Engineer: The target is the TipAS antibiotic-recognition domain-containing protein from Rhodoplanes elegans.

Target sequence: MFEAIRRHRLAHYAFLAARHVSDEATSGEMTAPDPSLHVLDLERAAVAAAWDMLAAPPASPGGLSALVDYAGEFVEKGYDWPTHWETRFYSVVMDAALSWQSRPED

Starting minibinder sequence: NLEELRREIREVLEQIEEFHEEELAFEELIEAAADDDDEDEDEEEENERIMRYFKRTFIRLMKELIHLLKEQRRLQRRAARRR

Predicted complex (target, then binder):
Amino acid sequence: MFEAIRRHRLAHYAFLAARHVSDEATSGEMTAPDPSLHVLDLERAAVAAAWDMLAAPPASPGGLSALVDYAGEFVEKGYDWPTHWETRFYSVVMDAALSWQSRPED
Amino acid sequence: NLEELRREIREVLEQIEEFHEEELAFEELIEAAADDDDEDEDEEEENERIMRYFKRTFIRLMKELIHLLKEQRRLQRRAARRR
Repeated sequence: MFEAIRRHRLAHYAFLAARHVSDEATSGEMTAPDPSLHVLDLERAAVAAAWDMLAAPPASPGGLSALVDYAGEFVEKGYDWPTHWETRFYSVVMDAALSWQSRPED
Repeated sequence: NLEELRREIREVLEQIEEFHEEELAFEELIEAAADDDDEDEDEEEENERIMRYFKRTFIRLMKELIHLLKEQRRLQRRAARRR
């Protein structure tokens, strides 16, 4: 879980940095840069990393807590998750909770 | 005790489910209205505030759920040591 969070954080930051550079370049000398292809590639990598965080169920309450804390941090910064990511995230959290809720019967 | 905690967890799960359904319904309304650019900017800003409220509330409830699950595991371990 923590490794997947770290990969997404780095990929998203790389995307934002590339988009920022692209925006500044529009006011300078413009020959025919195509930074939009690079930005799109980084955006796709960030989206893939976001889904990778949800690909494996959390192994422990600590891993789930880290995922939820990170999701909250992302929202507080005003960023958007990929389409339908939050629906899957909801399912991941609920499935883990129901599994743990019913497990301690004796 | 474990039974009271089990009830609290189920109540939080129900709240999360209700908020998720409300958020999805609201997103549908925003998407339908977004095709009409004639809507004023004040309404769009209000919709963004409401969406952020749903997302923040959803995260807060999930954090509460995780807290309760950690407490449940702690009490279960104590009960197992008694046995």

Analyst: All structures and binding effects discussed here are predicted rather than measured.

Engineer: The first variant is Arg52Gln, in the binder's second helix, where arginine has no steady target contact. Should I expect it to boost binding?

Analyst: No, expect no real change. Glutamine grazes target Val75, while binder Lys55 leaves that valine and binder Lys63 and Gln72 lose polar links to the target. Those shifts appear to matter little, and the starting design remains the current lead.

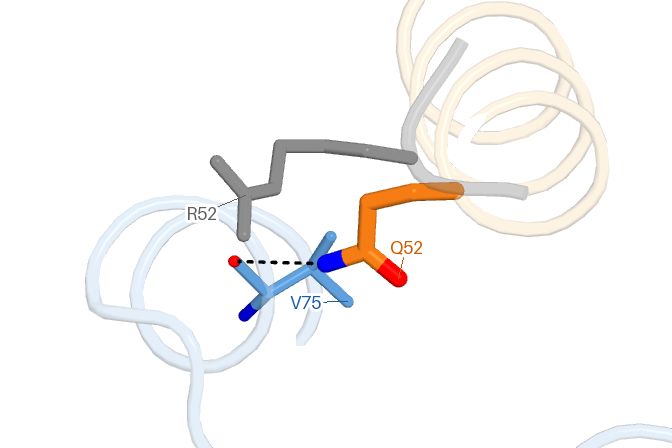
Binder swap Arg52Gln near target Val75, with the old side chain gray, the new one orange and target residues blue. In every panel, a dashed line is a polar contact in that particular model; the text goes by what most predictions agree on, which may be fewer bonds.

Engineer: Binder His20, in the first helix, rests against target Tyr90. Is His20Ile something I'd regret ordering, binding-wise?

Analyst: Probably; predicted binding gets worse. Isoleucine can't be placed reliably, so the reason is uncertain, but a branched side chain may suit the tyrosine less well than a flat ring.

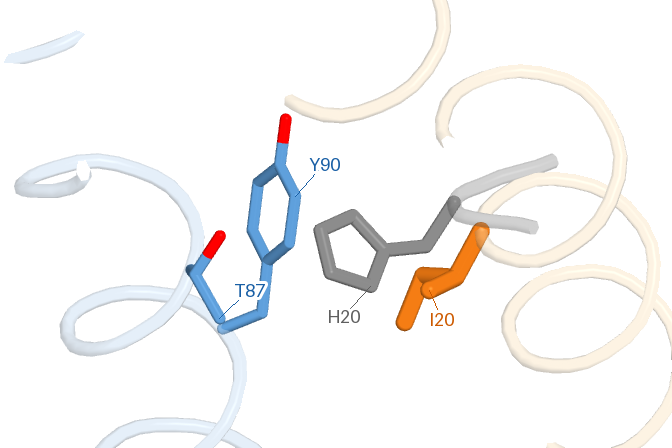
His20Ile with target Thr87 and Tyr90.

Engineer: Binder Leu65, in the second helix, touches target Ala97. Does Leu65Arg leave binding intact?

Analyst: No, it's predicted to impair binding. There is no dependable position for the arginine. Plausibly, a long, charged side chain is hard to accommodate against this nonpolar patch.

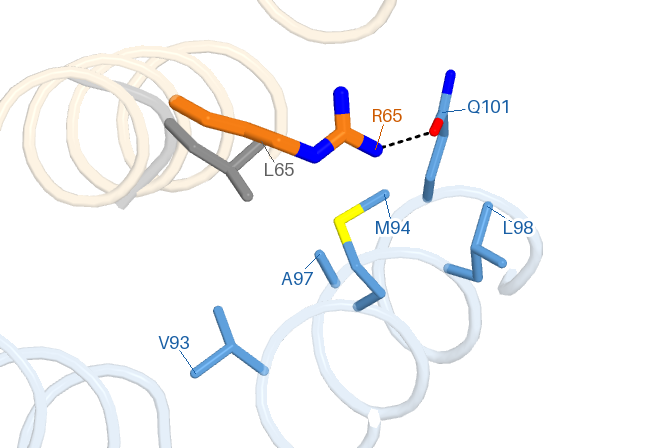
Leu65Arg with target Val93, Met94, Ala97, Leu98 and Gln101.

Engineer: In the first helix, binder Leu13 meets target Met94. Should I expect Leu13Met to boost binding?

Analyst: Yes, a boost is predicted. Methionine keeps target Met94 and also reaches Ala97 and Leu98, although binder Leu65 gives up its contact with that alanine. The longer, flexible chain probably follows the hydrophobic surface better. This variant becomes the current lead.

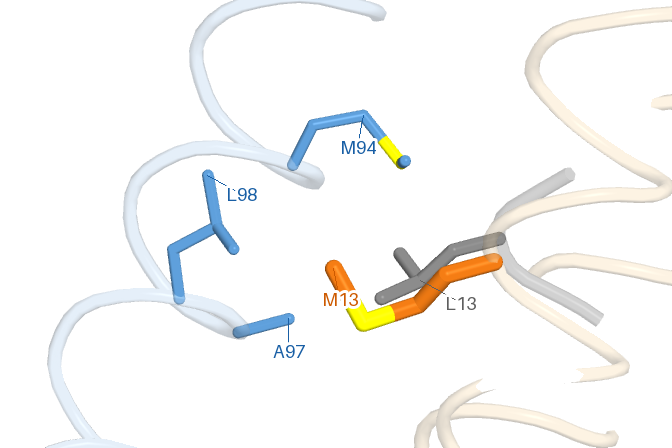
Leu13Met with target Met94, Ala97 and Leu98.

Engineer: Binder Arg56, in the second helix, forms a salt bridge with target Glu76. Would I regret ordering Arg56Lys?

Analyst: Not really; modelled binding is about the same. Lysine makes the same bridge, so either positive side chain seems to serve. The current lead keeps arginine.

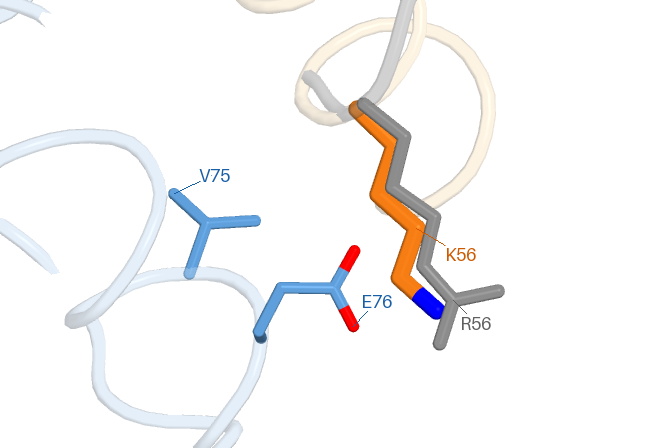
Arg56Lys with target Val75 and Glu76.

Engineer: Along that helix, binder Met62 nestles among target Val68, Phe89, Tyr90 and Val93. Does Met62Trp leave binding intact?

Analyst: No, it severely impairs predicted binding. No trustworthy placement emerges for tryptophan. My inference is that this hydrophobic pocket accepts a slender, flexible chain but lacks room for a rigid double ring.

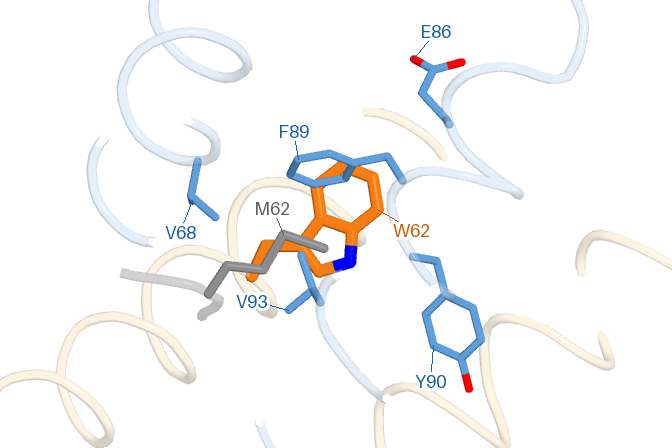
Met62Trp with target Val68, Glu86, Phe89, Tyr90 and Val93.

Engineer: Next, Arg52Gln comes with Lys55Phe. Binder Arg52 has no steady partner, while nearby Lys55 touches target Val75 and Glu86, forming a salt bridge with the latter. Should I expect a boost?

Analyst: No, expect much the same binding. Glutamine makes no lasting contact, and phenylalanine lies against target Ala71, Val75, Glu86 and Phe89. The added packing may offset the loss of the bridge and of binder Lys70's hydrogen bond to target Ser65. Neither swap is kept.

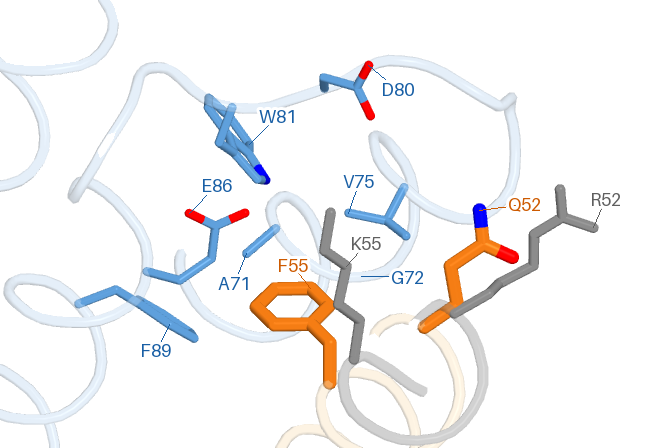
Lys55Phe and Arg52Gln, with target residues including Ala71, Val75, Glu86 and Phe89.

Engineer: Back at binder His20, against target Tyr90, is His20Tyr something I'd regret ordering?

Analyst: Not really; predicted binding holds level. Tyrosine preserves that packing and adds a hydrogen bond to target Thr87, which may only repay the cost of displacing water. Histidine stays in the current lead.

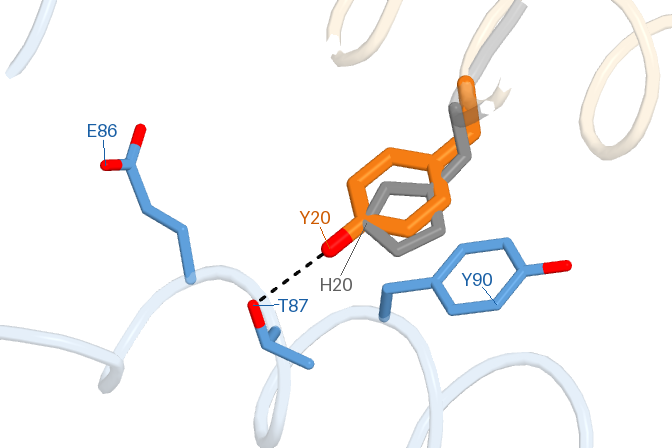
His20Tyr with target Glu86, Thr87 and Tyr90.

Engineer: Binder Met13 spans target Met94, Ala97 and Leu98. Does Met13Arg leave binding intact?

Analyst: No, modelled binding weakens. Arginine still touches target Met94 and Leu98, but Ala97 passes back to binder Leu65, and binder Lys70 and Gln72 lose their hydrogen bonds to the target. A charge probably suits this greasy patch poorly, so methionine remains.

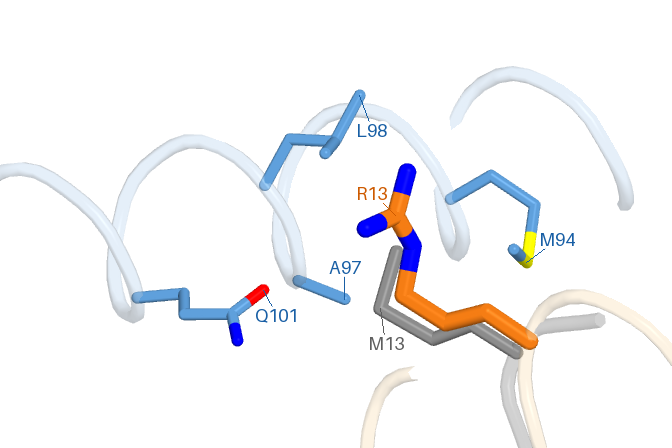
Met13Arg with target Met94, Ala97, Leu98 and Gln101.

Engineer: Arg83, at the binder's tail, only brushes target Asp106. Should I expect Arg83Gly to boost binding?

Analyst: No, expect no change. Glycine has no steady target contact, suggesting that the glancing encounter contributes little. The swap isn't carried forward.

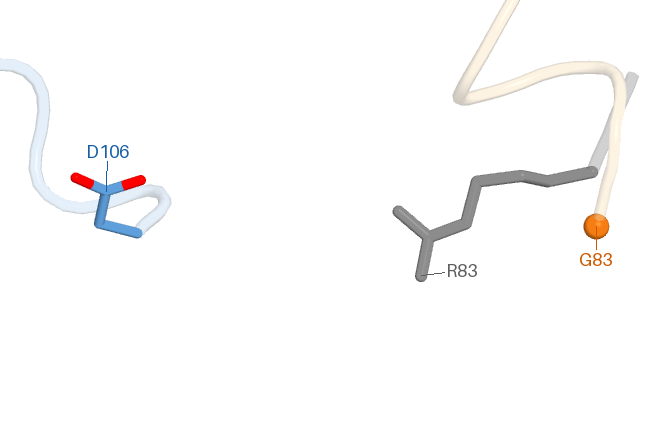
Arg83Gly with target Asp106.

Engineer: Binder Ile16, in the first helix, sits against target Tyr90 and Met94. Would I regret ordering Ile16Val?

Analyst: Not really; computed binding hardly moves. Valine reaches both residues, so isoleucine's extra carbon seems dispensable. Meanwhile, target Phe89 trades binder Met62 for binder Phe58. The current lead retains isoleucine.

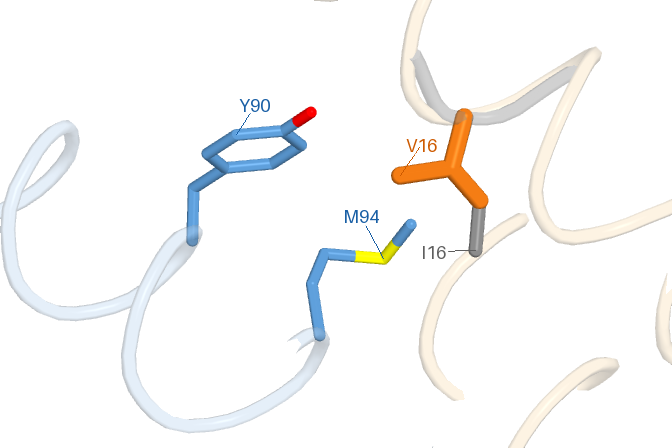
Ile16Val with target Tyr90 and Met94.

Engineer: Binder Gln72, in the second helix, hydrogen-bonds to target Gln101. Does Gln72Val leave binding intact?

Analyst: Yes, essentially untouched in the predictions. Valine loses the bond and finds no steady partner, while binder Leu65 regains target Ala97. Either the bond is worth little or that packing compensates. Glutamine stays.

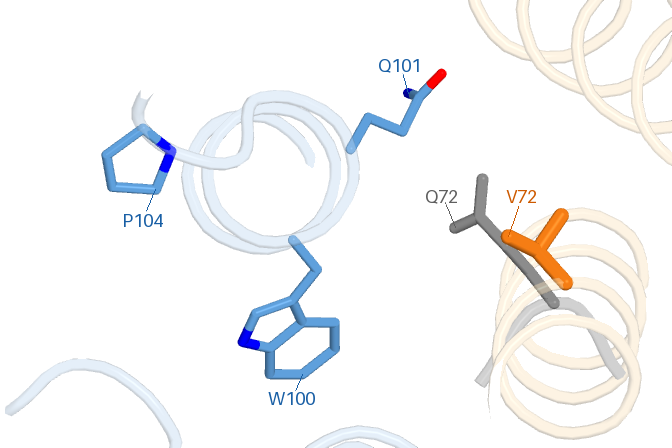
Gln72Val with target Trp100, Gln101 and Pro104.

Engineer: Binder Glu14, in the first helix, makes no lasting contact with the target. Should I expect Glu14Ala to boost binding?

Analyst: No, expect it to stay level. Alanine doesn't engage the target either, presumably because this position lies outside the interface. The current lead is unchanged.

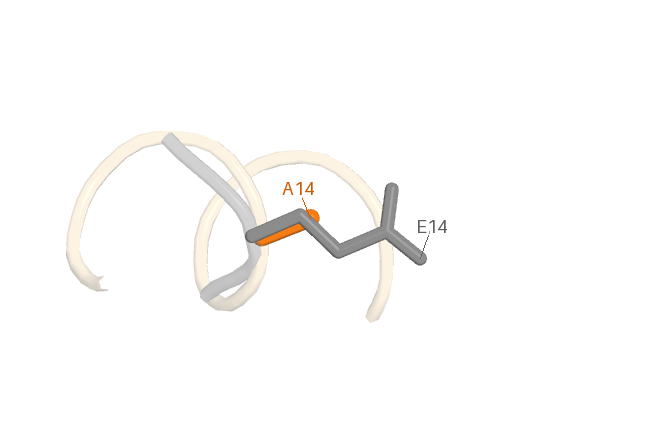
Glu14Ala, with no target residue close enough to draw.

Engineer: Binder His20 touches target Tyr90, and binder Arg73, in the second helix, touches target Pro61. Would I regret ordering His20Phe together with Arg73Glu?

Analyst: No, the pair improves predicted binding. Phenylalanine meets target Thr87 and Tyr90, glutamate keeps target Pro61, and binder Phe58 gains target Phe89. A nonpolar ring may fit this aromatic region well, but neither swap appears alone, so I can't assign the credit. Both enter the current lead.

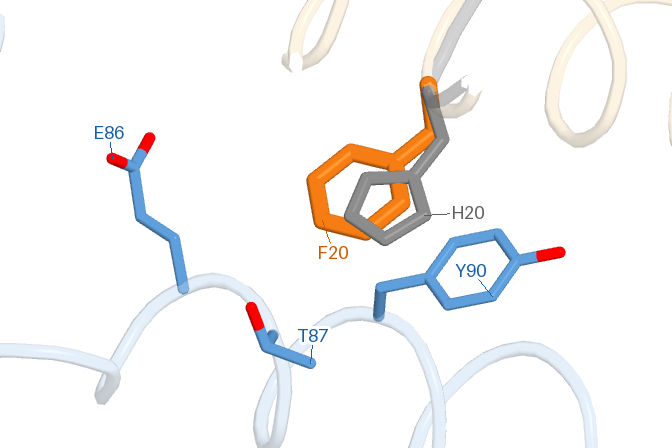
His20Phe with target Glu86, Thr87 and Tyr90.

Engineer: Binder Ile66, in the second helix, lies against target Leu64, Ser65 and Val68. Does Ile66Thr leave binding intact?

Analyst: Yes, and it's predicted to improve it. Threonine keeps the same neighbours, while binder Lys63 gains target Val68 and binder Met62 loses target Phe89. The contacts don't clearly explain the gain, though a smaller, more polar side chain may sit better beside the serine. Thr66 joins the current lead.

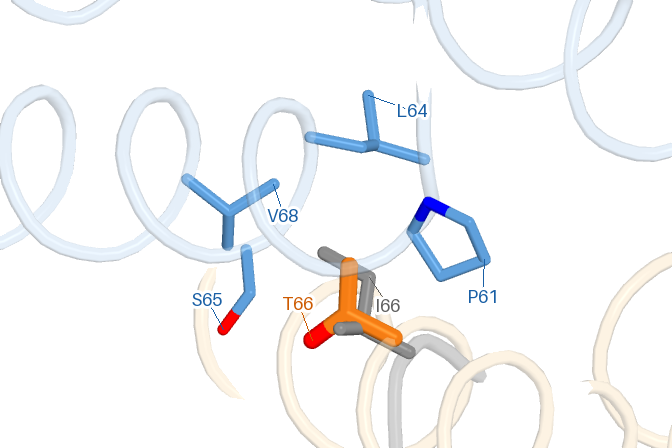
Ile66Thr with target Pro61, Leu64, Ser65 and Val68.

Engineer: A helical turn further on, binder Leu69 contacts target Pro61, Ala97 and Trp100. Should I expect Leu69Trp to boost binding?

Analyst: No, expect a steep decline. Tryptophan keeps target Pro61 and Trp100 but exchanges Ala97 for Leu64, and binder Ile59 loses target Phe89. The bulky ring may disturb how the whole helix seats. Leucine stays.

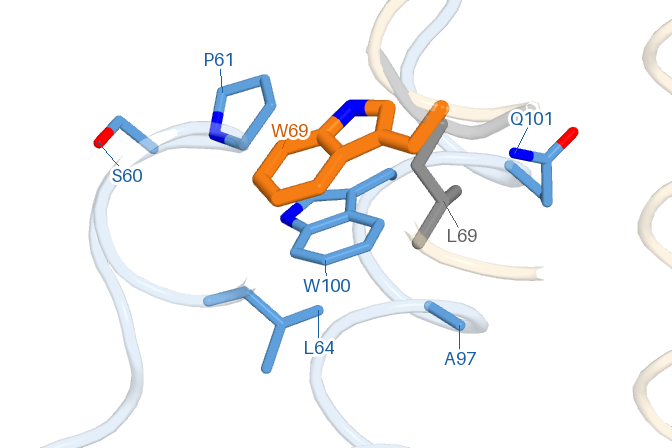
Leu69Trp with target residues including Pro61, Leu64, Ala97 and Trp100.

Engineer: Next door, binder Lys70 touches target Pro61 and Ser65, with a hydrogen bond to the serine. Is Lys70Leu something I'd regret ordering?

Analyst: Not really; predicted binding is about the same. Leucine retains only target Pro61, which binder Leu69 now leaves, and binder Met62 recovers target Phe89. The hydrogen bond appears expendable, but the current lead keeps lysine.

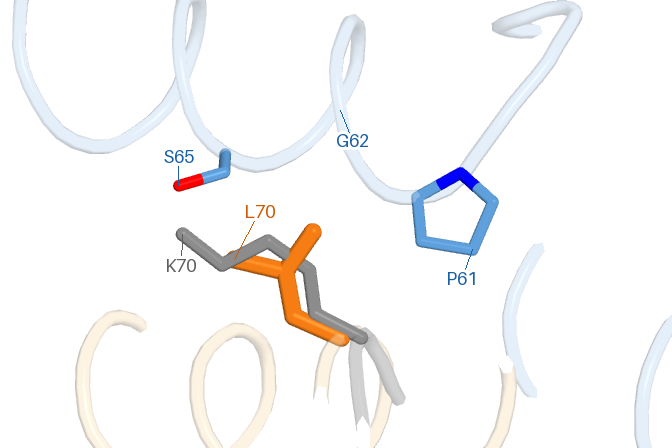
Lys70Leu with target Pro61, Gly62 and Ser65.

Engineer: Binder Phe20 now rests on target Glu86, Thr87 and Tyr90, and binder Lys55 forms a salt bridge with that glutamate. Does Phe20Tyr plus Lys55Phe leave binding intact?

Analyst: Yes, computed binding is essentially untouched. Tyrosine keeps only target Tyr90, while the new phenylalanine replaces the bridge with packing against target Ala71, Val75, Trp81, Glu86 and Phe89. Among other shifts, binder Phe58 leaves target Phe89, and binder Glu23 no longer sits near the like charge of target Glu86. Gains and losses may cancel, and neither swap is adopted.

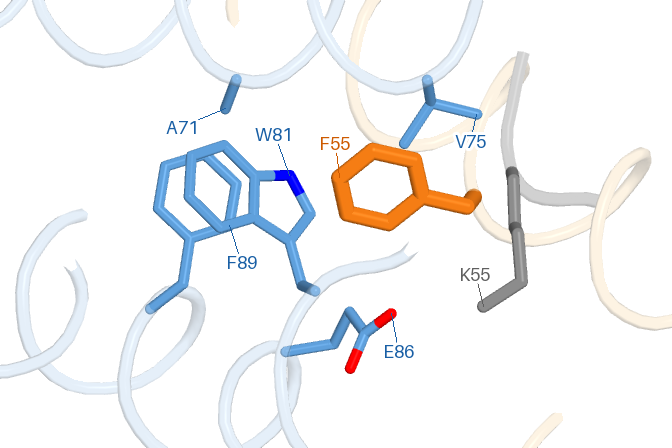
Lys55Phe with target Ala71, Val75, Trp81, Glu86 and Phe89.

Engineer: In the binder's second helix, Tyr53 has no steady target partner, while Lys70 touches target Pro61 and hydrogen-bonds to target Ser65. Should I expect Tyr53Glu with Lys70Leu to boost binding?

Analyst: No, expect no appreciable change. Glutamate finds no lasting contact, leucine again keeps only target Pro61, and binder Met62 regains target Phe89. This resembles Lys70Leu alone, suggesting binder position 53 contributes little. Neither swap is kept.

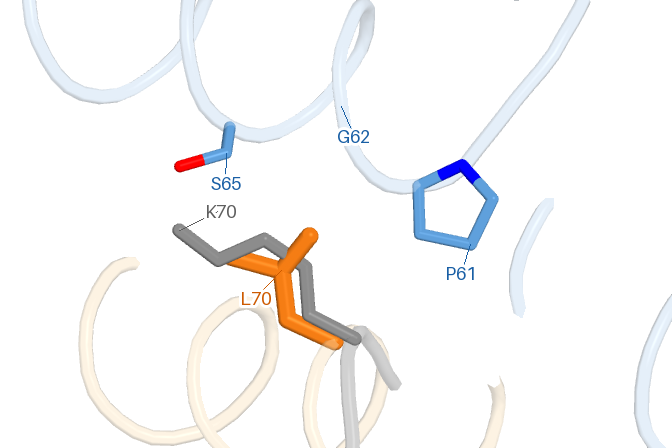
Lys70Leu in the paired variant, with target Pro61, Gly62 and Ser65.

Engineer: Which design comes out best overall?

Analyst: The one carrying Leu13Met, His20Phe, Ile66Thr and Arg73Glu. Its predicted binding is far better than the starting design's, and its interface is modelled with confidence.

Final sequence: NLEELRREIREVMEQIEEFFEEELAFEELIEAAADDDDEDEDEEEENERIMRYFKRTFIRLMKELTHLLKEQERLQRRAARRR

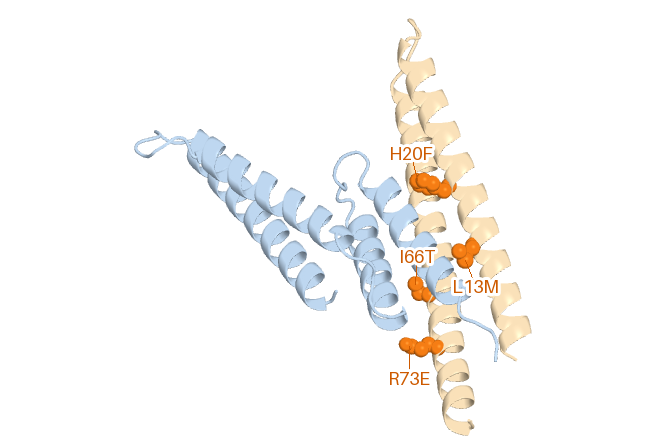
The final complex, with the target pale blue, the binder pale orange and side chains that differ from the start as orange spheres.

Engineer: So what does this target want from a binder?

Analyst: The predictions favor well-sized, mostly nonpolar side chains against its helices. On the binder's first helix, that means methionine at 13 across target Met94, Ala97 and Leu98, isoleucine or valine at 16, and a flat ring at 20 against target Tyr90. The best design has phenylalanine there, though its gain comes jointly with binder Glu73.

On the second helix, binder Phe58 and Ile59 cover target Phe89. The predictions favor flexible methionine at 62 among target Val68, Tyr90 and Val93, small threonine at 66 beside target Ser65, and leucine at 69 against target Ala97 and Trp100. The polar contacts from binder positions 55, 70 and 72 look replaceable, and the swaps at 14, 52, 53 and 83 make little predicted difference.

They argue against arginine at binder positions 13 or 65, isoleucine at 20 and, most strongly, tryptophan at 62 or 69, where extra bulk probably exceeds the room the target offers.